A histidine juts from an exposed strand of LptA, flanked on either side by an isoleucine. The strand offers a binder backbone hydrogen bonds, with the histidine's ring on one face and greasy side chains on the other. This LptA, from Acinetobacter larvae, is a periplasmic protein that helps transport lipopolysaccharide.

Target sequence: MMAMLCSHSYAAKVDPDFQQAIHIQAEYANVNLDQGGGKISGQFIATQGSMQIMAEQVDLRQQPDKSLDHLIATGHPVKFKKTNYQNGEHLNGSAQHIDYNAKTLVLTLTGQAHLSSDQGRDMRAHQIVYALTSGEIEAKTVQIIIPPSKQQHSIPLRP

Starting minibinder, 63 residues: VKKKKFYIKLAKLGKRVYIIFYMVLVEEEDEDEEEELEELEEEAEKAMEEYAEEMERRRREEQ

Predicted complex (target, then binder):
């Protein structure tokens, strides 16, 4: 029996994405239950509700109880999408490496990290840490952006 | 008395591999384990069919 509906982890505005099963598709997968993980590659797409990660290669790591611990994705780039359930904002992310910590619900985008939305938000850094449930964003390594020769095309500082 | 167990169902449909990573609530000392396994198989197959059909529909819309 699958838990398809809202369950025990309710908070006032709990994101329903994390109540959903994780659906994965790819061209190749080698999942090893004895080692608690797997390697997946070839047009990888993972979906959990509205959240999607698209990559070239992924390492899955499981906790001893078989729950997902980390999904570590690499690509040129790895892409991320999610809808903010409360306001309909569509977030898009990209990086050379994305680490999804399924226990803490934190995304770490590393390597020319970019996180943006269809409502004008835009952030670039060497590393962006995005807390999926709270929406908090931290830039762990400040990037220095030297605009080439164009006028105001830089990232907006305020919403 | 209940605990969460996580399962992986993997199937190949066409040229792609599909994986569903899902959770169930299981009683300790579950005497109905075979019935639960049968239900999980049926649900997993249905979930895979629905997932594959939806993904094929979206691929057609994108092309």

All structures here are models, and every verdict on binding is a prediction drawn from a computed interface, not a measurement.

The binder lays its second strand alongside the target's, with V17, I19 and F21 forming backbone hydrogen bonds to target A26, I24 and I22. Its first strand reaches target L33, K66 and S67, while its helix brings Y51 against target H23 and I24. Each variant is built on the running best and compared with it. Changes always name binder residues.

What does Y7->F do in the binder's first strand?

Prediction: It boosts binding by a large margin and becomes the running best. Losing a hydroxyl creates no direct interaction, since neither ring stays in touch with the target. Elsewhere, binder I8 gains target Q62 and K66, and binder I20 gains target A21. The effect may be indirect, through how the strands settle.

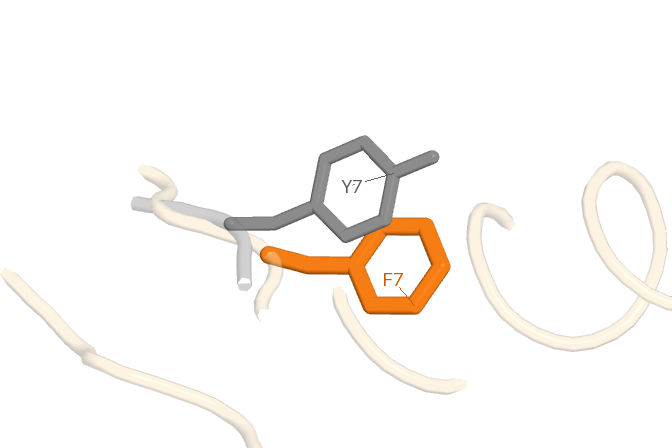
Y7->F, with no target residue near enough to draw; close-ups show old side chains in gray, new ones in orange and target residues in blue. Here and below, any dashes link polar atoms that lie close in one sampled model; the text follows the consensus of the predictions, so the two can differ.

How does F6->Y + K15->G + I20->L + Y51->F fare?

Prediction: Binding gets a boost, and all four changes carry forward. Y6 keeps the old ring's place against target D65, K66 and S67, a polar loop that may suit its hydroxyl. Loop position 15 still only grazes target E27, L20 keeps target H23 but leaves A21, and F51 covers target H23 and I24 as before. Binder V17 gains target Y28, while binder L10 and R16 lose their hold on target V31 and Q25. No single change can take the credit.

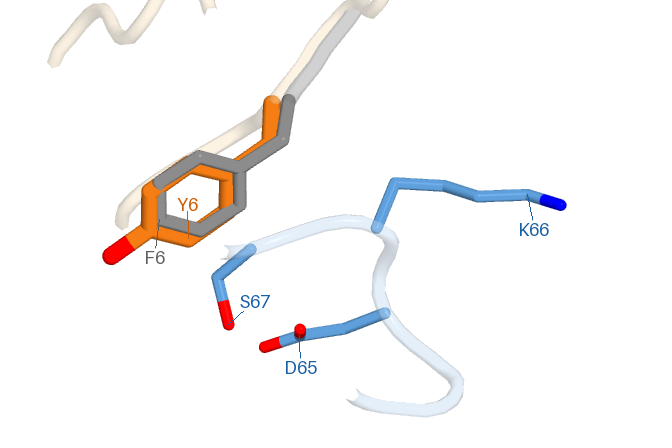
F6->Y beside target D65, K66 and S67.

What comes of R16->F + F21->V + M23->N + F51->H?

Prediction: Binding is greatly diminished, and the model finds no reliable placement for the binder. F21 had nestled among target I22, I24, L60, S67 and L68, and valine is probably too short to fill that mostly greasy pocket. The variant also alters the contacts of binder R16 with target A26 and binder F51 with target H23 and I24, so the blame is shared. Binder M23 had only brushed target Q19.

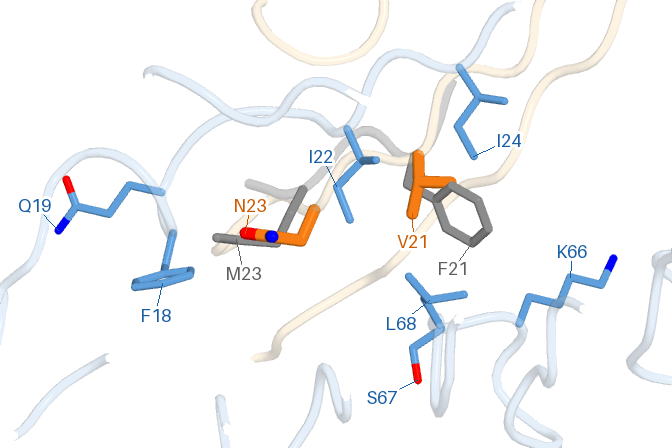
F21->V + M23->N, with target Q19, I22, I24 and L68 among the residues drawn.

And Y6->F + R16->V + L20->W + F51->R?

Prediction: This set diminishes binding severely, leaving the binder's position uncertain. Phenylalanine at 6 was tolerated earlier, so it is an unlikely main cause. Binder L20 and F51 both rested on target H23, and a bulky tryptophan and a charged arginine may fit poorly there. Valine also shortens the side chain that met target A26.

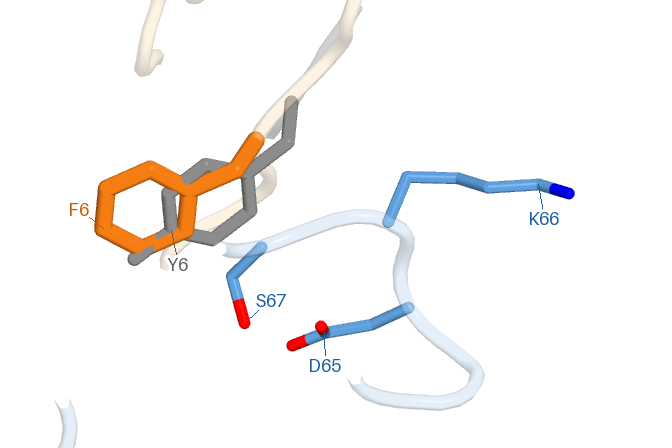
Y6->F near target D65, K66 and S67, with the variant laid onto the earlier design's pose.

Where does L10->Y + R16->T + L20->S + F51->Y lead?

Prediction: It leads to much diminished binding, despite some new contacts. Y10 reaches target V31 and L33, and S20 hydrogen-bonds to target H23. But T16 only skims target Q25 and A26, Y51 loses target I24, and the side chain of binder V17 leaves target Y28 and A29. The new hydrogen bond may be a poor trade for nonpolar contact.

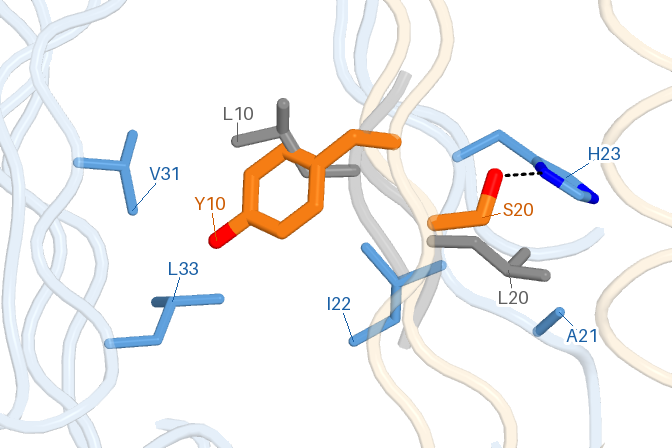
L20->S + L10->Y, with target H23, V31 and L33.

What about Y18->L + L20->N, both in the second strand?

Prediction: The pair sharply diminishes binding, and no dependable complex emerges. Binder Y18 lay against target Q25, and binder L20 against target H23. Replacing a broad ring with leucine, and leucine with a polar amide, plausibly strips cover from this face. Asparagine also tends to sit poorly in strands.

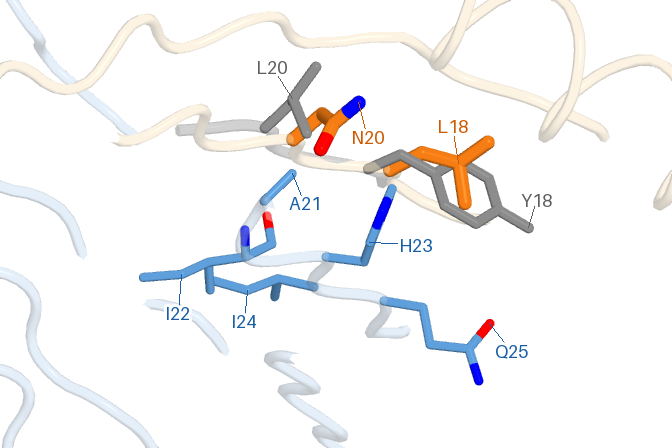
L20->N + Y18->L opposite target H23, I24 and Q25.

How does the interface take R16->E + F21->Y + F51->M + M55->F?

Prediction: A large drop in binding follows, with no trustworthy pose. Tyrosine at 21 would bring a hydroxyl toward target I22, I24, L60 and L68, whose side chains cannot hydrogen-bond to it. That is only one suspect: the charge beside target A26 also flips, and the ring over target H23 disappears. Binder M55 had hardly met target Q25.

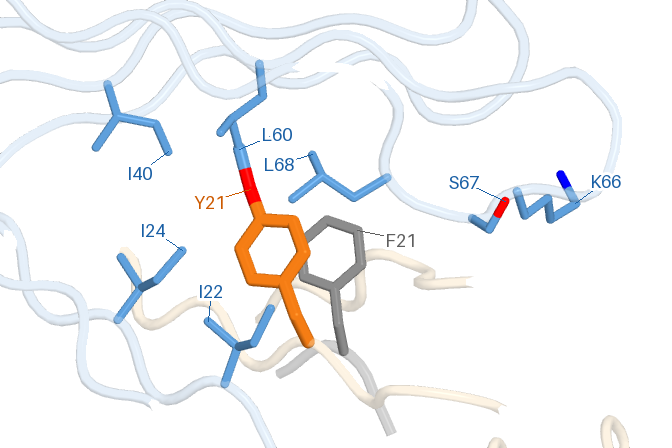
F21->Y among target I22, I24, L60 and L68.

What happens with I8->F + L10->I in the first strand?

Prediction: The pair boosts binding and becomes the running best. F8 keeps target L33 and Q62, trading K66 for V31. I10 settles against target V31, which leucine had only grazed, and binder M23 gains target Q19. Fuller coverage of the greasy V31 and L33 patch is a likely explanation, though the two changes cannot be separated.

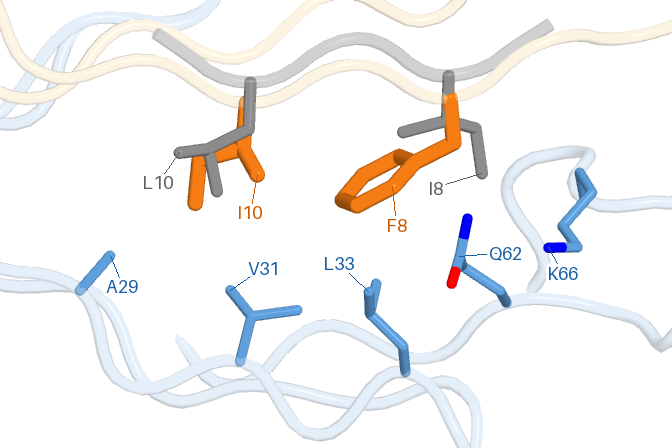
I8->F + L10->I, with target V31, L33, Q62 and K66.

Does K9->H, between those two positions, make a difference?

Prediction: Binding is strongly diminished. Neither lysine nor histidine holds a steady target contact here. Yet binder I10, I19 and M23 lose target V31, I40 and Q19 respectively, while binder Y22 gains target A21. The strands may shift, but the contacts do not show why.

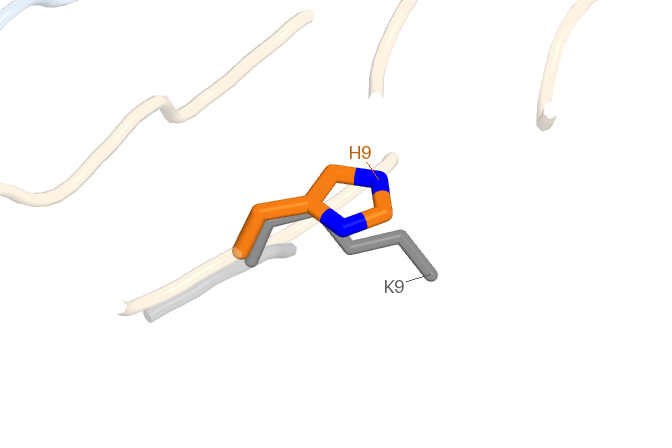
K9->H, with no target residue close enough to draw.

What if the change is K9->H + D30->S?

Prediction: Again, binding diminishes greatly. Position 30 lies in a binder loop, and neither changed site engages the target. This time binder F21 loses target I24 and L60, and binder M23 again loses target Q19. Since K9->H alone is costly, it is the likelier cause.

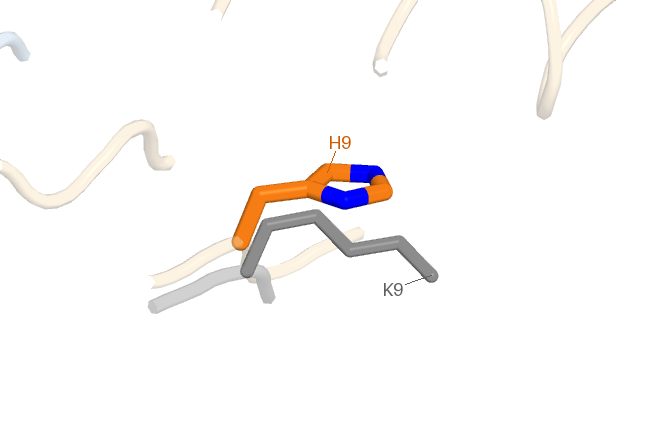
K9->H, with no target residue within drawing range.

How does F8->Y + Y18->F, adding one hydroxyl and removing another, turn out?

Prediction: The exchange diminishes binding. F18 still lies against target Q25. Y8 keeps target L33 and hydrogen-bonds to D34, but leaves V31 and Q62. Binder I10 also loses target V31 and binder I19 loses target I40, although binder I19 and F21 gain target L33. The hydroxyl may draw the ring away from a better nonpolar seat.

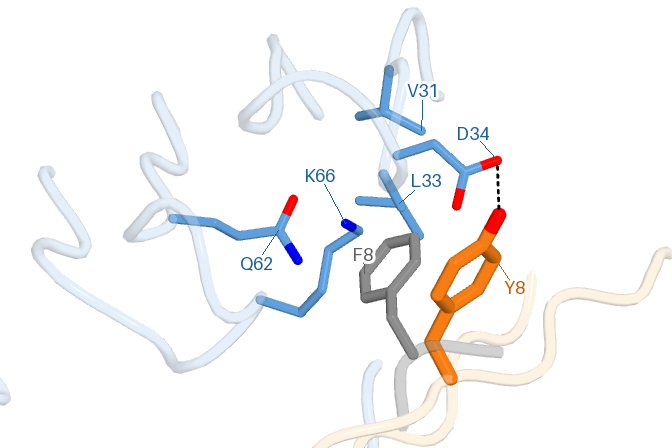
F8->Y near target V31, L33, D34 and Q62.

What is the effect of F8->M + R16->M + I19->K + F51->K?

Prediction: Binding is heavily diminished, and the model cannot place the binder with confidence. Binder I19 sat against target I24 and I40, and F51 against target H23 and I24, so both lysines would bring charge to largely nonpolar spots. The methionines also replace the ring on target V31 and L33 and the arginine on target A26.

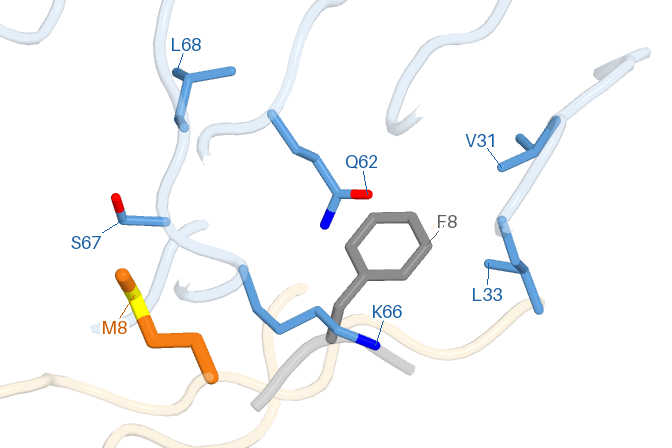
F8->M near target V31, L33 and Q62, with the variant overlaid on the earlier design's pose.

What does R16->H + F21->G do to the second strand?

Prediction: It diminishes binding drastically, with no settled pose. Glycine removes the whole side chain that filled the space among target I22, I24, L60, Q62, S67 and L68, and it makes a strand floppier. That probably matters more than altering the contact with target A26, though neither change is tested alone.

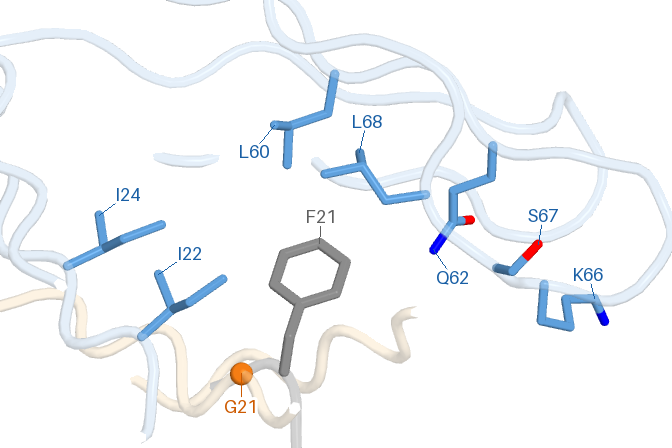
F21->G beside target I22, I24, L60 and L68.

How about F8->I + F21->W?

Prediction: The result is a large loss of binding. W21 keeps the backbone pairing with target I22 and adds a hydrogen bond to the backbone of target K66, but loses I24. I8 touches only target L33, and binder I19 loses target I40. Tryptophan may be too bulky to seat properly, although the change at 8 also undoes part of an earlier gain.

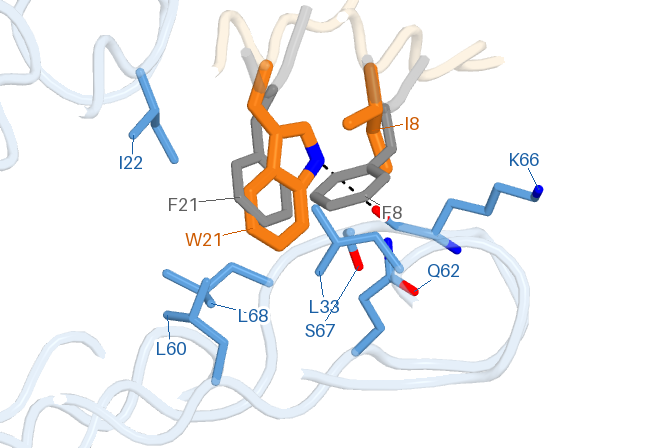
F21->W + F8->I, with target I22, L33, L60, K66 and L68.

What follows from Y6->K + R16->H?

Prediction: Together they diminish binding. K6 forms a salt bridge with target D65 and still touches S67, but gives up the ring's contact with K66. H16 merely brushes target A26 and E27. A salt bridge on a loop, competing with water, may not repay those losses.

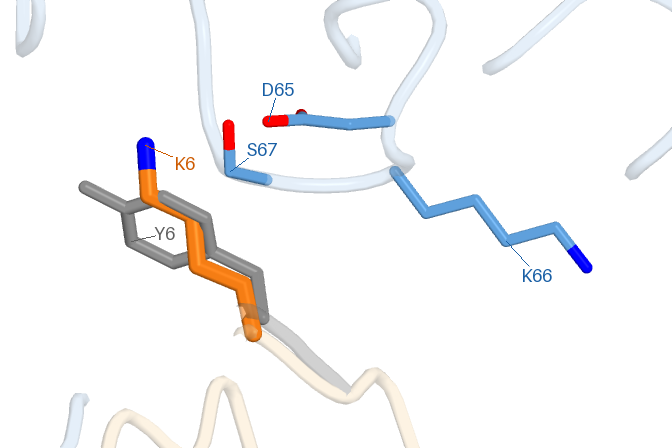
Y6->K beside target D65, K66 and S67.

How does F8->W + G15->Y + I19->L + F21->I perform?

Prediction: Binding diminishes steeply, and the binder's placement is unreliable. The changes reshape the side chains facing target V31 and L33, I24 and I40, and the pocket by L60, suggesting that greasiness without the right shape is not enough. Tyrosine may also strain the loop near target E27, where glycine allowed flexibility.

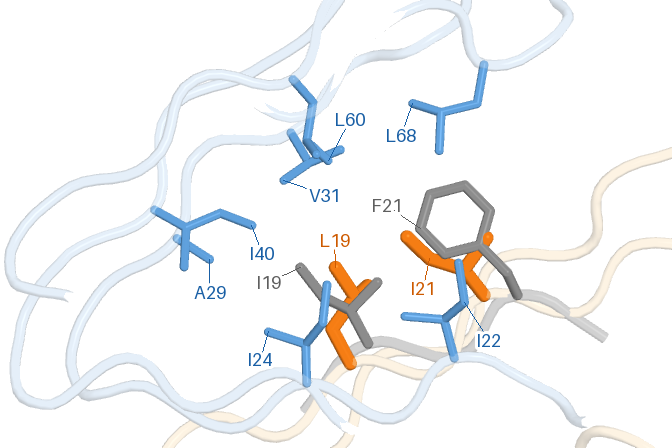
F21->I + I19->L, with target I22, I24, I40, L60 and L68.

What does D30->S do on its own?

Prediction: Binding stays about the same, so the change is not carried forward. Neither aspartate nor serine in this loop has a lasting target contact. That supports K9->H as the source of the loss when the two were combined.

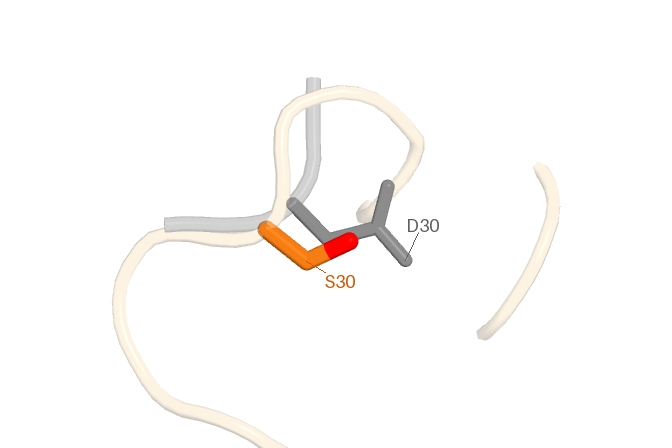
D30->S, with no target residue near enough to show.

The best design overall carries F6->Y + Y7->F + I8->F + L10->I + K15->G + I20->L + Y51->F. It has a confidently modelled interface and is predicted to bind far better than the start.

Final sequence: VKKKKYFFKIAKLGGRVYILFYMVLVEEEDEDEEEELEELEEEAEKAMEEFAEEMERRRREEQ

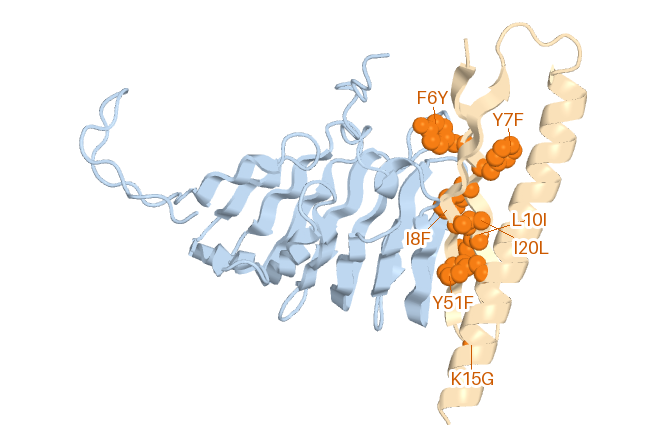
The whole final complex, with the target in pale blue, the binder in pale orange and side chains that differ from the start as orange spheres.

For this target, the predictions favor a binder strand paired through positions 17, 19 and 21 with target A26, I24 and I22. On the greasy face, they favor phenylalanine at 21 in the pocket by target L60 and L68, isoleucine at 19 against I24 and I40, and phenylalanine at 8 with isoleucine at 10 over the V31 and L33 patch. Around target H23 they favor leucine at 20 and phenylalanine at 51, with aromatic rings at 18 for target Q25 and at 6 for the D65 to S67 loop. Phenylalanine at 7 and lysine at 9 are preferred despite lacking steady target contacts.

The predictions discourage resizing the ring at 21, putting charge at 19 or 51, replacing R16, and trading nonpolar contact for a lone hydrogen bond or salt bridge. Those cautions come from combined changes, so they are less certain for any one position.